Antibody Fv variants against the lactose transporter subunit IIB

A phenylalanine on a helix, flanked by aliphatic side chains and followed by a run of lysines, was the landmark of this site on subunit IIB of a bacterial PTS lactose transporter. Every structure and every effect on binding described here was computed by prediction, and none was measured.

Target sequence: MKIMVVCGNGLGSSFIMELNVKKALKELGKTAEVDHTDLTSAKSVQADIFIGAADIMSQLEDGKRTIINLENMMSIPEIKSKLEPHLA

Starting Fv: VH: QVQLQESGPGLVKPSETLSLTCTVSGYLHSRYVLEGWIRQPPGKGLEWIGSIDEKGGPNYNPSLKTRVTISVDTSKNQFSLKLSSVTAADTAVYYCARTNYDGFLNDDDDDDDGEIWGQGTMVTVSS VL: QSALTQPPSASGSPGQSVTISCTGTSSEIVNLLYVSWYQQHPGKAPKLMIYEVKPNSSGVPDRFSGSKSGNTASLTVSGLQAEDEADYYCSSLDSNGNMVFGGGTKLTVL

This is the structural model for those sequences.
């Protein structure tokens, strides 16, 4: 299971968002490979789940990807609740 | 043991650029490291300036963002701060710090400190 | 003005317990993410004591503990000793992932 965090241009917050996803997985007692990328690169990379802010995720949606939209990237409870249905 | 040491000029003239380097000694390599700068004006509290990750992605205090550049040189185990257009308000002790989130995320890690600070260096902005 | 509010001072007698609060004052700081507590003696660099509710290292005395409830984090120093007299800062991340420090609390041992 690979989770890709997708962030907007040039912001340094992608590390913090990846850290938030890792914290959410740990609190759920689950494991997955987590990485982060920018929107341009995300269009050509492979992952089981793409997660990020809705305005970024709408630009990535193609009907084939599993997309998780976050309202608040800094909310561990939201990340947990939206990730849990996709985790075994 | 990881250790951090700030270096750079202790006196900077107004309108010039403050430039500091933090040298990291020790042999901990990790993808989940943030390196950053914090300052403290004399008799005042702590103010975060910014941080940078291993991929070179910086994050800056919005109040300083237009004047700050943080860079990393992995070949020298160093990271740097540049603060342009300084005034007397930028007089402070400047600290570098390194946070290793592997230790915080993984309960199986040894008892290494997760975050380590340098000793600090006083920078005075004066004619 | 800081988005994290601490009392400016706290005090206790040796052997007592003292609790220092850190409250998010911005609606954009949710669940006080990655709250940390720092101790700073005069003329020295801050030292990270508590990350979340866990000590930063085994070198931090057990009498230092952290807790969090709602939008308030707390540092408790039990068995107060003279060397605990210092400034204490909390920190957290704001909604944009930027680090924010509280204004600091001067702890006096009476």
């Amino acid at each position: 299971m690979k989770i890709m965090v997708v962030c907007g241009n040039g912001l340094g917050s992608s590390f913090i968002m990846e850290l938030n996803v890792k914290k959410a997985l740990k609190e759920l007692g689950k494991t997955a490979e987590v990485d982060h990328t920018d929107l341009t690169s995300a269009k050509s990379v492979q992952a089981d789940i793409f997660i990020g802010a809705a305005d970024i995720m709408s630009q990535l949606e193609d009907g084939k990807r599993t997309i998780i939209n976050l309202e608040n990237m800094m909310s561990i409870p939201e990340i947990k609740s939206k990730l849990e249905p996709h985790l075994a | 043991q990881v250790q951090l040491q700030e270096s750079g000029p202790g006196l900077v003239k107004p309108s010039e650029t403050l430039s500091l380097t933090c040298t990291v000694s020790g042999y901990l390599h990790s993808r989940y490291v943030l390196e950053g700068w914090i300052r403290q004006p004399p008799g005042k509290g702590l103010e975060w300036i910014g941080s940078i990750d291993e991929k070179g992605g910086p994050n800056y205090n919005p109040s300083l963002k237009t004047r700050v550049t943080i860079s990393v040189d992995t070949s020298k185990n160093q990271f740097s701060l540049k603060l342009s257009s300084v005034t007397a308000a930028d007089t402070a002790v400047y600290y570098c710090a390194r946070t290793n989130y592997d230790g915080f995320l993984n309960d199986d890690d040894d008892d290494d400190d997760g975050e380590i600070w340098g000793q600090g260096t006083m920078v005075t902005v004066s004619s | 003005q800081s988005a994290l509010t601490q009392p400016p001072s706290a005090s206790g007698s040796p052997g007592q317990s003292v609790t220092i609060s850190c409250t998010g004052t911005s609606s954009e700081i949710v669940n006080l993410l990655y709250v940390s507590w720092y101790q700073q003696h005069p003329g020295k660099a801050p030292k990270l004591m508590i990350y979340e509710v866990k000590p930063n290292s085994s070198g931090v005395p057990d009498r230092f503990s952290g807790s969090k409830s709602g939008n308030t984090a707390s540092l408790t120093v039990s068995g107060l000793q003279a060397e605990d007299e210092a400034d204490y800062y909390c920190s957290s991340l704001d909604s944009n992932g930027n680090m924010v420090f509280g204004g600091g609390t001067k702890l006096t041992v009476l």

Numbering runs sequentially along each chain and follows no antibody scheme. Fv residues are marked heavy or light, and all others belong to the target. Each variant was built on, and compared with, the best design so far, called the parent.

The first variant combined heavy p.Leu34Phe, heavy p.Tyr101Phe and light p.Tyr34His. Heavy Leu34 had rested on target Phe15, and heavy Tyr101 on Phe15 and Leu19. Light Tyr34 had lain against Leu19 and Lys23, hydrogen bonding to Asn20 and nearby backbone. Predicted affinity fell. Both phenylalanines kept their predecessors' contacts, but the histidine lost Lys23 and the backbone bonds. Its shorter reach may have been responsible, though no change was tested alone.

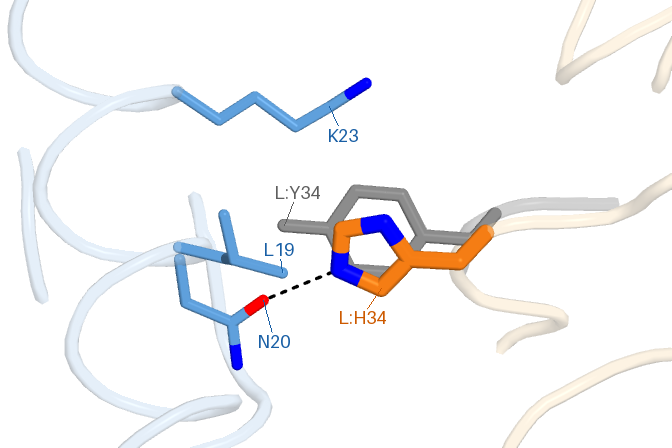
Light p.Tyr34His beside Leu19, Asn20 and Lys23, with the old side chain gray, the new one orange and target residues blue. In every panel, a dashed line is a polar contact in that particular model; the discussion ignores those that don't recur across predictions.

Heavy p.Tyr32Leu replaced a CDR-H1 tyrosine that leaned on Lys22 and hydrogen bonded to it. The change was predicted to be advantageous, and this variant became the parent. Leucine touched Phe15, Glu18, Leu19 and Lys22, while heavy Asp102 gained a salt bridge to Lys22. The smaller nonpolar side chain probably fitted the helix face more closely and left the lysine available to a charged partner.

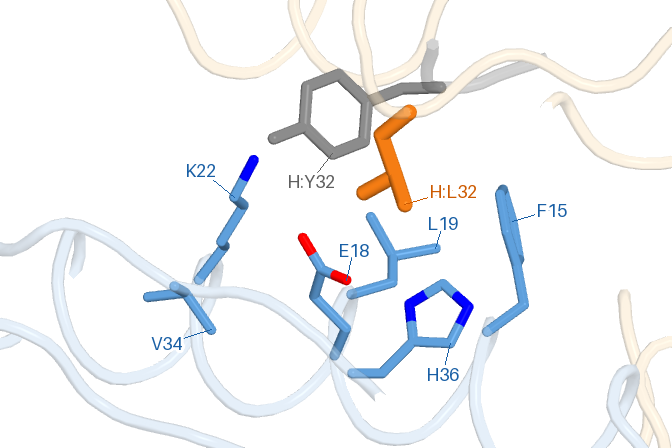
Heavy p.Tyr32Leu with Phe15, Glu18, Leu19 and Lys22.

Next came heavy p.Val33Tyr, p.Glu54Gln and p.Asp107Gly together. The valine had grazed Phe15, the glutamate had no lasting contact, and the aspartate had formed a salt bridge with Lys26. The set was predicted to be tolerated, without displacing the parent. The glutamine settled against Phe15 and the tyrosine only brushed it, while the Lys26 bridge and those from heavy Arg31 to Glu18 and Asp35 disappeared. Either these bridges contributed little or gains offset their loss.

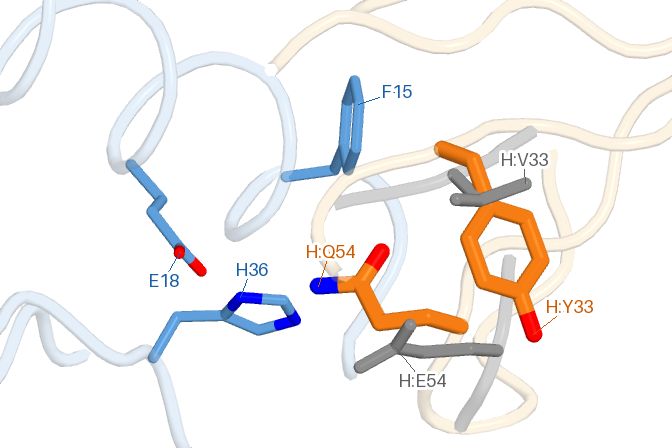
Heavy p.Glu54Gln and p.Val33Tyr near Phe15, Glu18 and His36.

Heavy p.Tyr101Glu put an acid in place of the CDR-H3 ring covering Phe15 and Leu19. It was predicted to impair binding. The glutamate paired with Lys22, which heavy Asp102 released, and heavy Phe104 moved onto the vacated patch. Trading one salt bridge for another apparently did not repay the loss of the tyrosine's nonpolar contact.

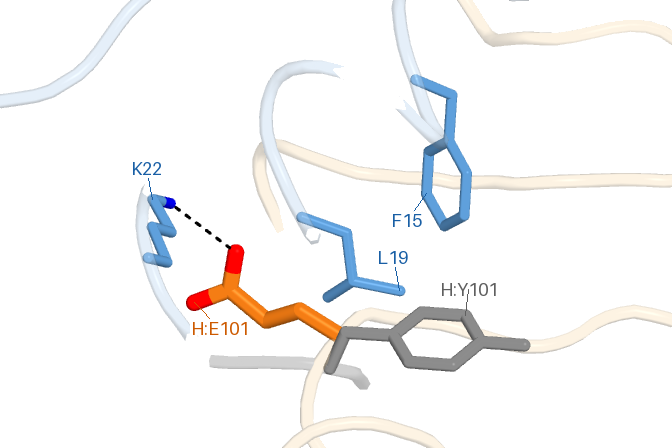
Heavy p.Tyr101Glu with Phe15, Leu19 and Lys22.

Heavy p.Gly57Asn added a side chain where CDR-H2 skimmed Leu11. The variant ranked level with the parent, which was kept. Asparagine lay against Leu11, but a polar amide probably gained little from a leucine.

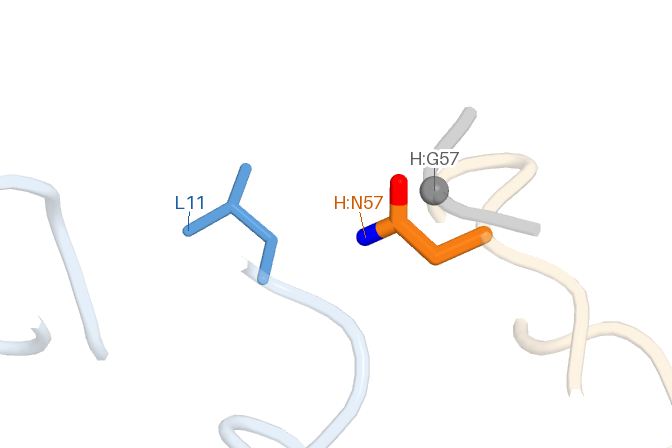
Heavy p.Gly57Asn beside Leu11.

Heavy p.Arg31Ala removed an arginine that bridged to Glu18 and Asp35 while sitting near the like charge of Lys22. Predicted affinity was essentially unchanged, so the parent stayed. Alanine made no lasting contact. The cost of desolvating the charges, and repulsion from Lys22, may have cancelled what the bridges offered.

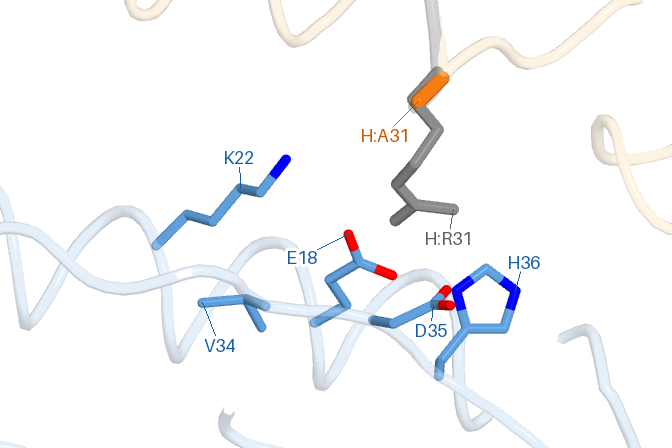
Heavy p.Arg31Ala with Glu18, Lys22 and Asp35.

Heavy p.Asp107Tyr exchanged the acidic partner of Lys26 for an aromatic ring. This was predicted to be tolerated and was not carried forward. Tyrosine lay along Lys26, suggesting that this position did not require a charge.

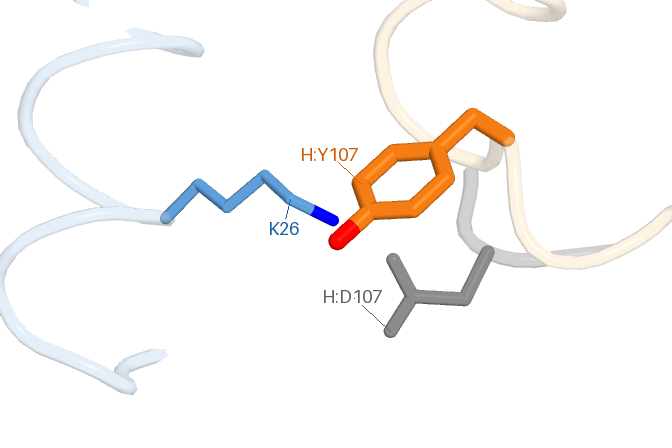
Heavy p.Asp107Tyr beside Lys26, with the parent laid onto the variant's pose.

Heavy p.Arg31Lys, heavy p.Asp53Phe and light p.Tyr34Arg were then made together. The arginine had paired with Glu18 and Asp35, the aspartate had touched Phe15, and the tyrosine had covered Ile16, Leu19 and Lys23 while bonding to Asn20. The combination was predicted to be severely damaging. No reliable placement on the target emerged, so new contacts could not be read. Since heavy position 31 had accepted alanine, likelier causes were crowding at Phe15 or a positive charge on the nonpolar patch beside Lys23.

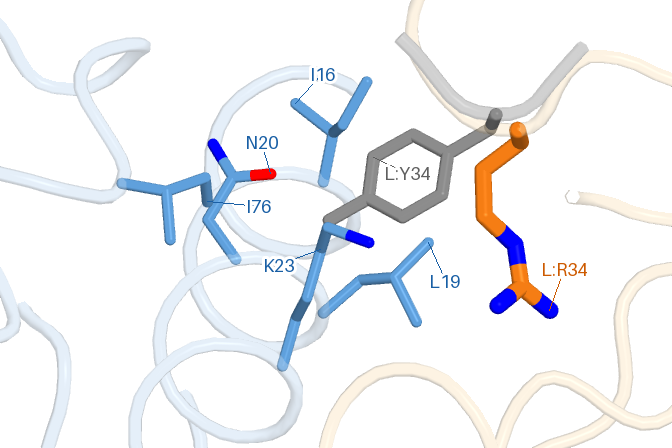
Light p.Tyr34Arg near Ile16, Leu19, Asn20 and Lys23, with the variant laid onto the parent's pose.

Heavy p.Arg31His again altered the partner of Glu18 and Asp35. It ranked neither better nor worse, and the arginine remained. Histidine touched both acids and hydrogen bonded to Glu18 and the Val34 backbone. As with alanine, the position appeared permissive.

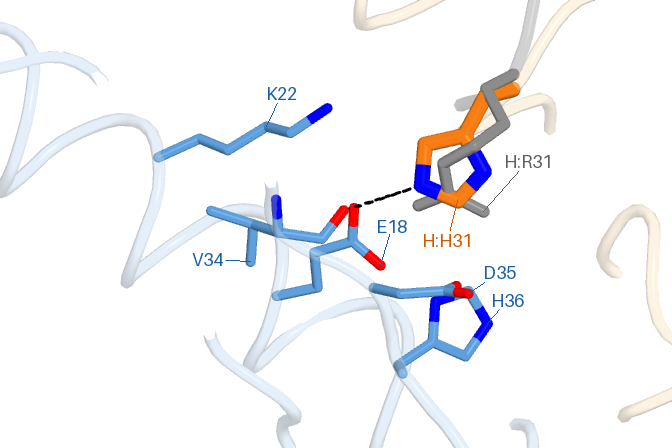
Heavy p.Arg31His with Glu18, Val34 and Asp35.

Another variant joined heavy p.Leu34Val with light p.Tyr51Asp and p.Asp94Ala. The leucine had contacted Phe15, the framework tyrosine had no stable target contact, and the aspartate had grazed Ile16. It ranked worse. Valine still reached Phe15, but the pose shifted, separating heavy Leu32 from Leu19 and heavy Asp102 from Lys22. A smaller side chain at Phe15 or altered framework support for the loops could each have caused this.

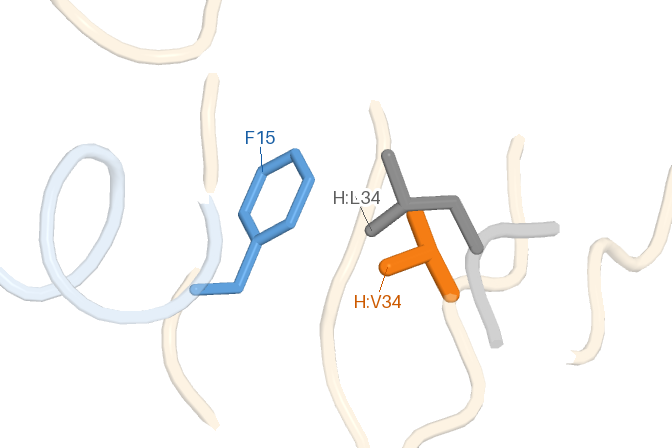
Heavy p.Leu34Val beside Phe15.

Heavy p.Leu32Ile substituted an isomer for the leucine spanning Phe15, Glu18, Leu19 and Lys22. Predicted affinity dropped. Isoleucine held Phe15 and Lys22 but missed Glu18 and Leu19. Branching nearer the backbone probably spoiled the fit, so shape seemed to matter as well as hydrophobicity.

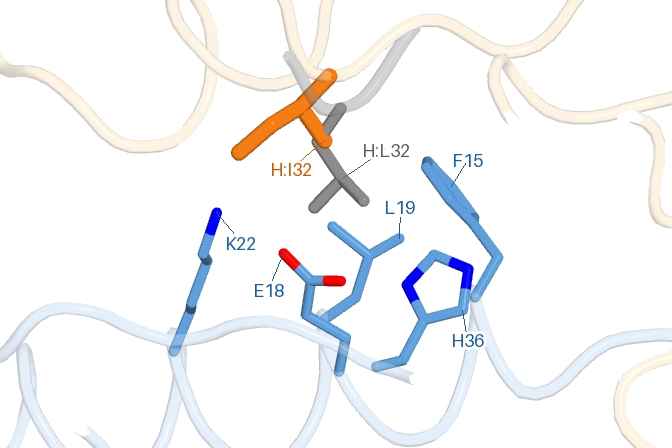
Heavy p.Leu32Ile with Phe15, Glu18, Leu19 and Lys22.

Heavy p.Gly57Ser returned to the glycine at the edge of Leu11. The predicted effect was neutral, and the parent was retained. Serine made only the same glancing contact, consistent with a peripheral position.

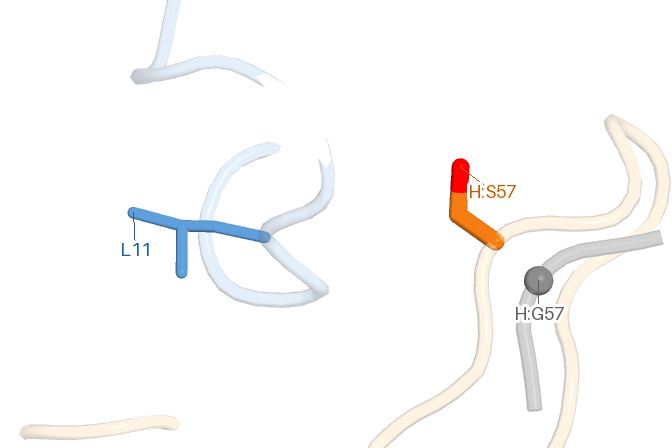
Heavy p.Gly57Ser beside Leu11.

Light p.Val30Glu, p.Leu33Tyr and p.Asp94Thr formed the next variant. The valine had no lasting target contact, the leucine had rested on Met74, and the aspartate had brushed Ile16. Predicted affinity rose, and all three changes passed into the new parent. Tyrosine stayed on Met74, threonine still only brushed Ile16, and glutamate remained clear of the target. The contacts did not explain the gain. An aromatic ring can suit methionine, and removing a charge near Ile16 might have helped, but neither change was isolated.

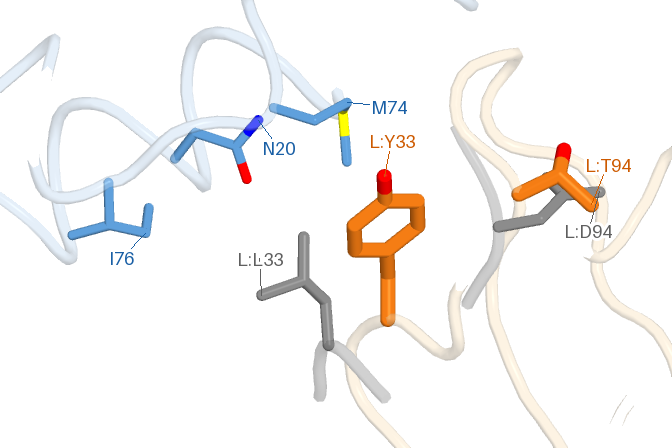
Light p.Leu33Tyr and p.Asp94Thr near Asn20, Met74 and Ile76.

Light p.Pro55Tyr, p.Asn56His and p.Gly97Ala changed two CDR-L2 residues without stable target contacts and a CDR-L3 glycine just reaching Ile16. Together they were predicted to impair binding. The new side chains at most grazed the target, light Tyr33 left Met74 for Lys23 and Ile76, and heavy Leu105 and Asp107 lost their bonds to Lys26. Replacing proline and glycine may have reshaped the loops.

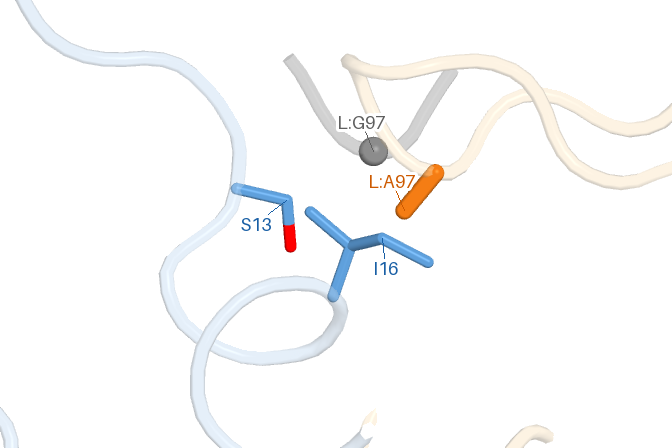
Light p.Gly97Ala near Ser13 and Ile16.

Heavy p.Asn106Tyr enlarged a CDR-H3 residue on the fringe of Lys26. It was predicted to be tolerated, leaving the parent in place. Tyrosine skimmed Lys22, and the bridge from heavy Asp107 to Lys26 was lost, again at no evident cost.

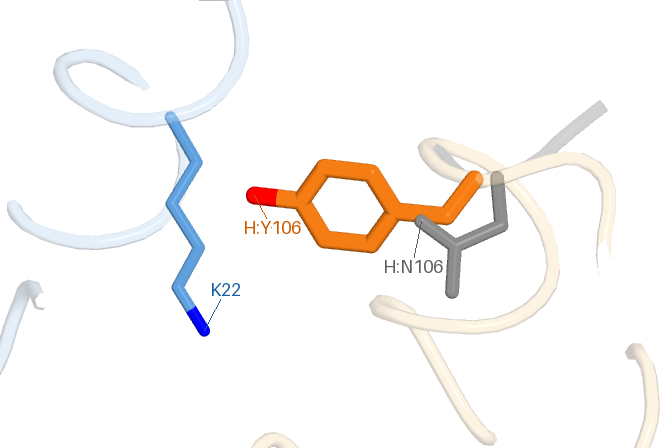
Heavy p.Asn106Tyr near Lys22.

Heavy p.Asn106Tyr was also combined with light p.Pro55Tyr and p.Gly97Ala. The asparagine and glycine had lightly touched Lys26 and Ile16, respectively, and the proline had no stable contact. This variant ranked worse. None of the new residues engaged the target steadily, and the Lys26 bridge broke. Because the heavy change alone had been neutral, suspicion fell on one or both light changes.

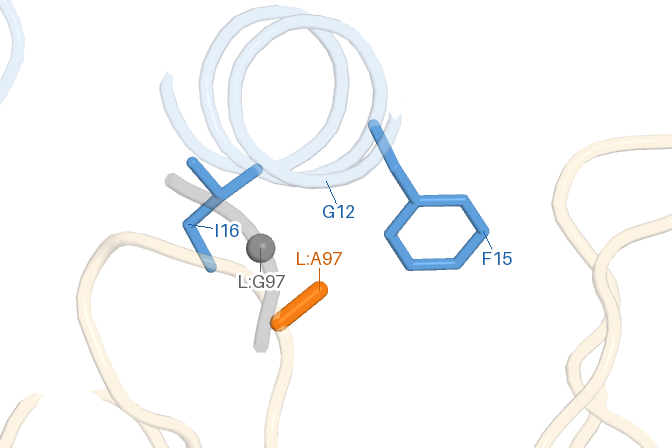
Light p.Gly97Ala near Gly12, Phe15 and Ile16.

The best design overall carried heavy p.Tyr32Leu and light p.Val30Glu, p.Leu33Tyr and p.Asp94Thr. It ranked better than the starting Fv, with moderate confidence in its predicted interface.

Final Fv: VH: QVQLQESGPGLVKPSETLSLTCTVSGYLHSRLVLEGWIRQPPGKGLEWIGSIDEKGGPNYNPSLKTRVTISVDTSKNQFSLKLSSVTAADTAVYYCARTNYDGFLNDDDDDDDGEIWGQGTMVTVSS VL: QSALTQPPSASGSPGQSVTISCTGTSSEIENLYYVSWYQQHPGKAPKLMIYEVKPNSSGVPDRFSGSKSGNTASLTVSGLQAEDEADYYCSSLTSNGNMVFGGGTKLTVL

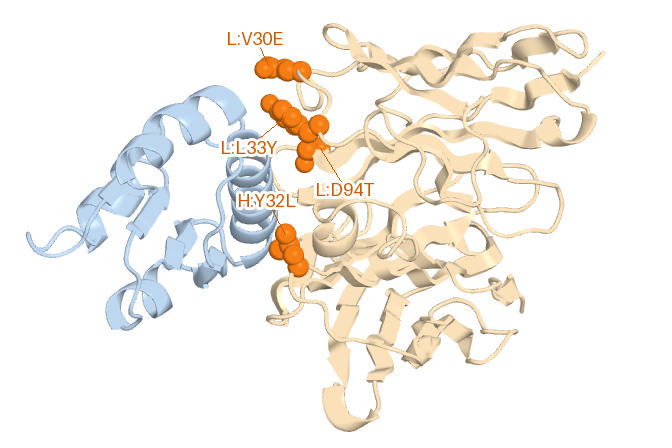
The whole final complex, with the target pale blue, the Fv pale orange and side chains that differ from the start as orange spheres.

The predictions favored close nonpolar cover of target Phe15 and Leu19. That meant leucine at heavy 32, in preference to tyrosine or isoleucine, and tyrosine over glutamate at heavy 101, with heavy Asp102 nearby to pair with Lys22. The favored design also kept heavy Leu34 on Phe15 and light Tyr34 across Ile16, Leu19, Asn20 and Lys23, and it placed light Tyr33 on Met74, although the evidence for these came only from combined changes. Heavy positions 31, 57, 106 and 107 were permissive, and the salt bridges to Glu18, Asp35 and Lys26 made by heavy Arg31 and Asp107 seemed dispensable. The predictions argued against introducing charge over the nonpolar helix face, and against replacing light Pro55 and Gly97 together.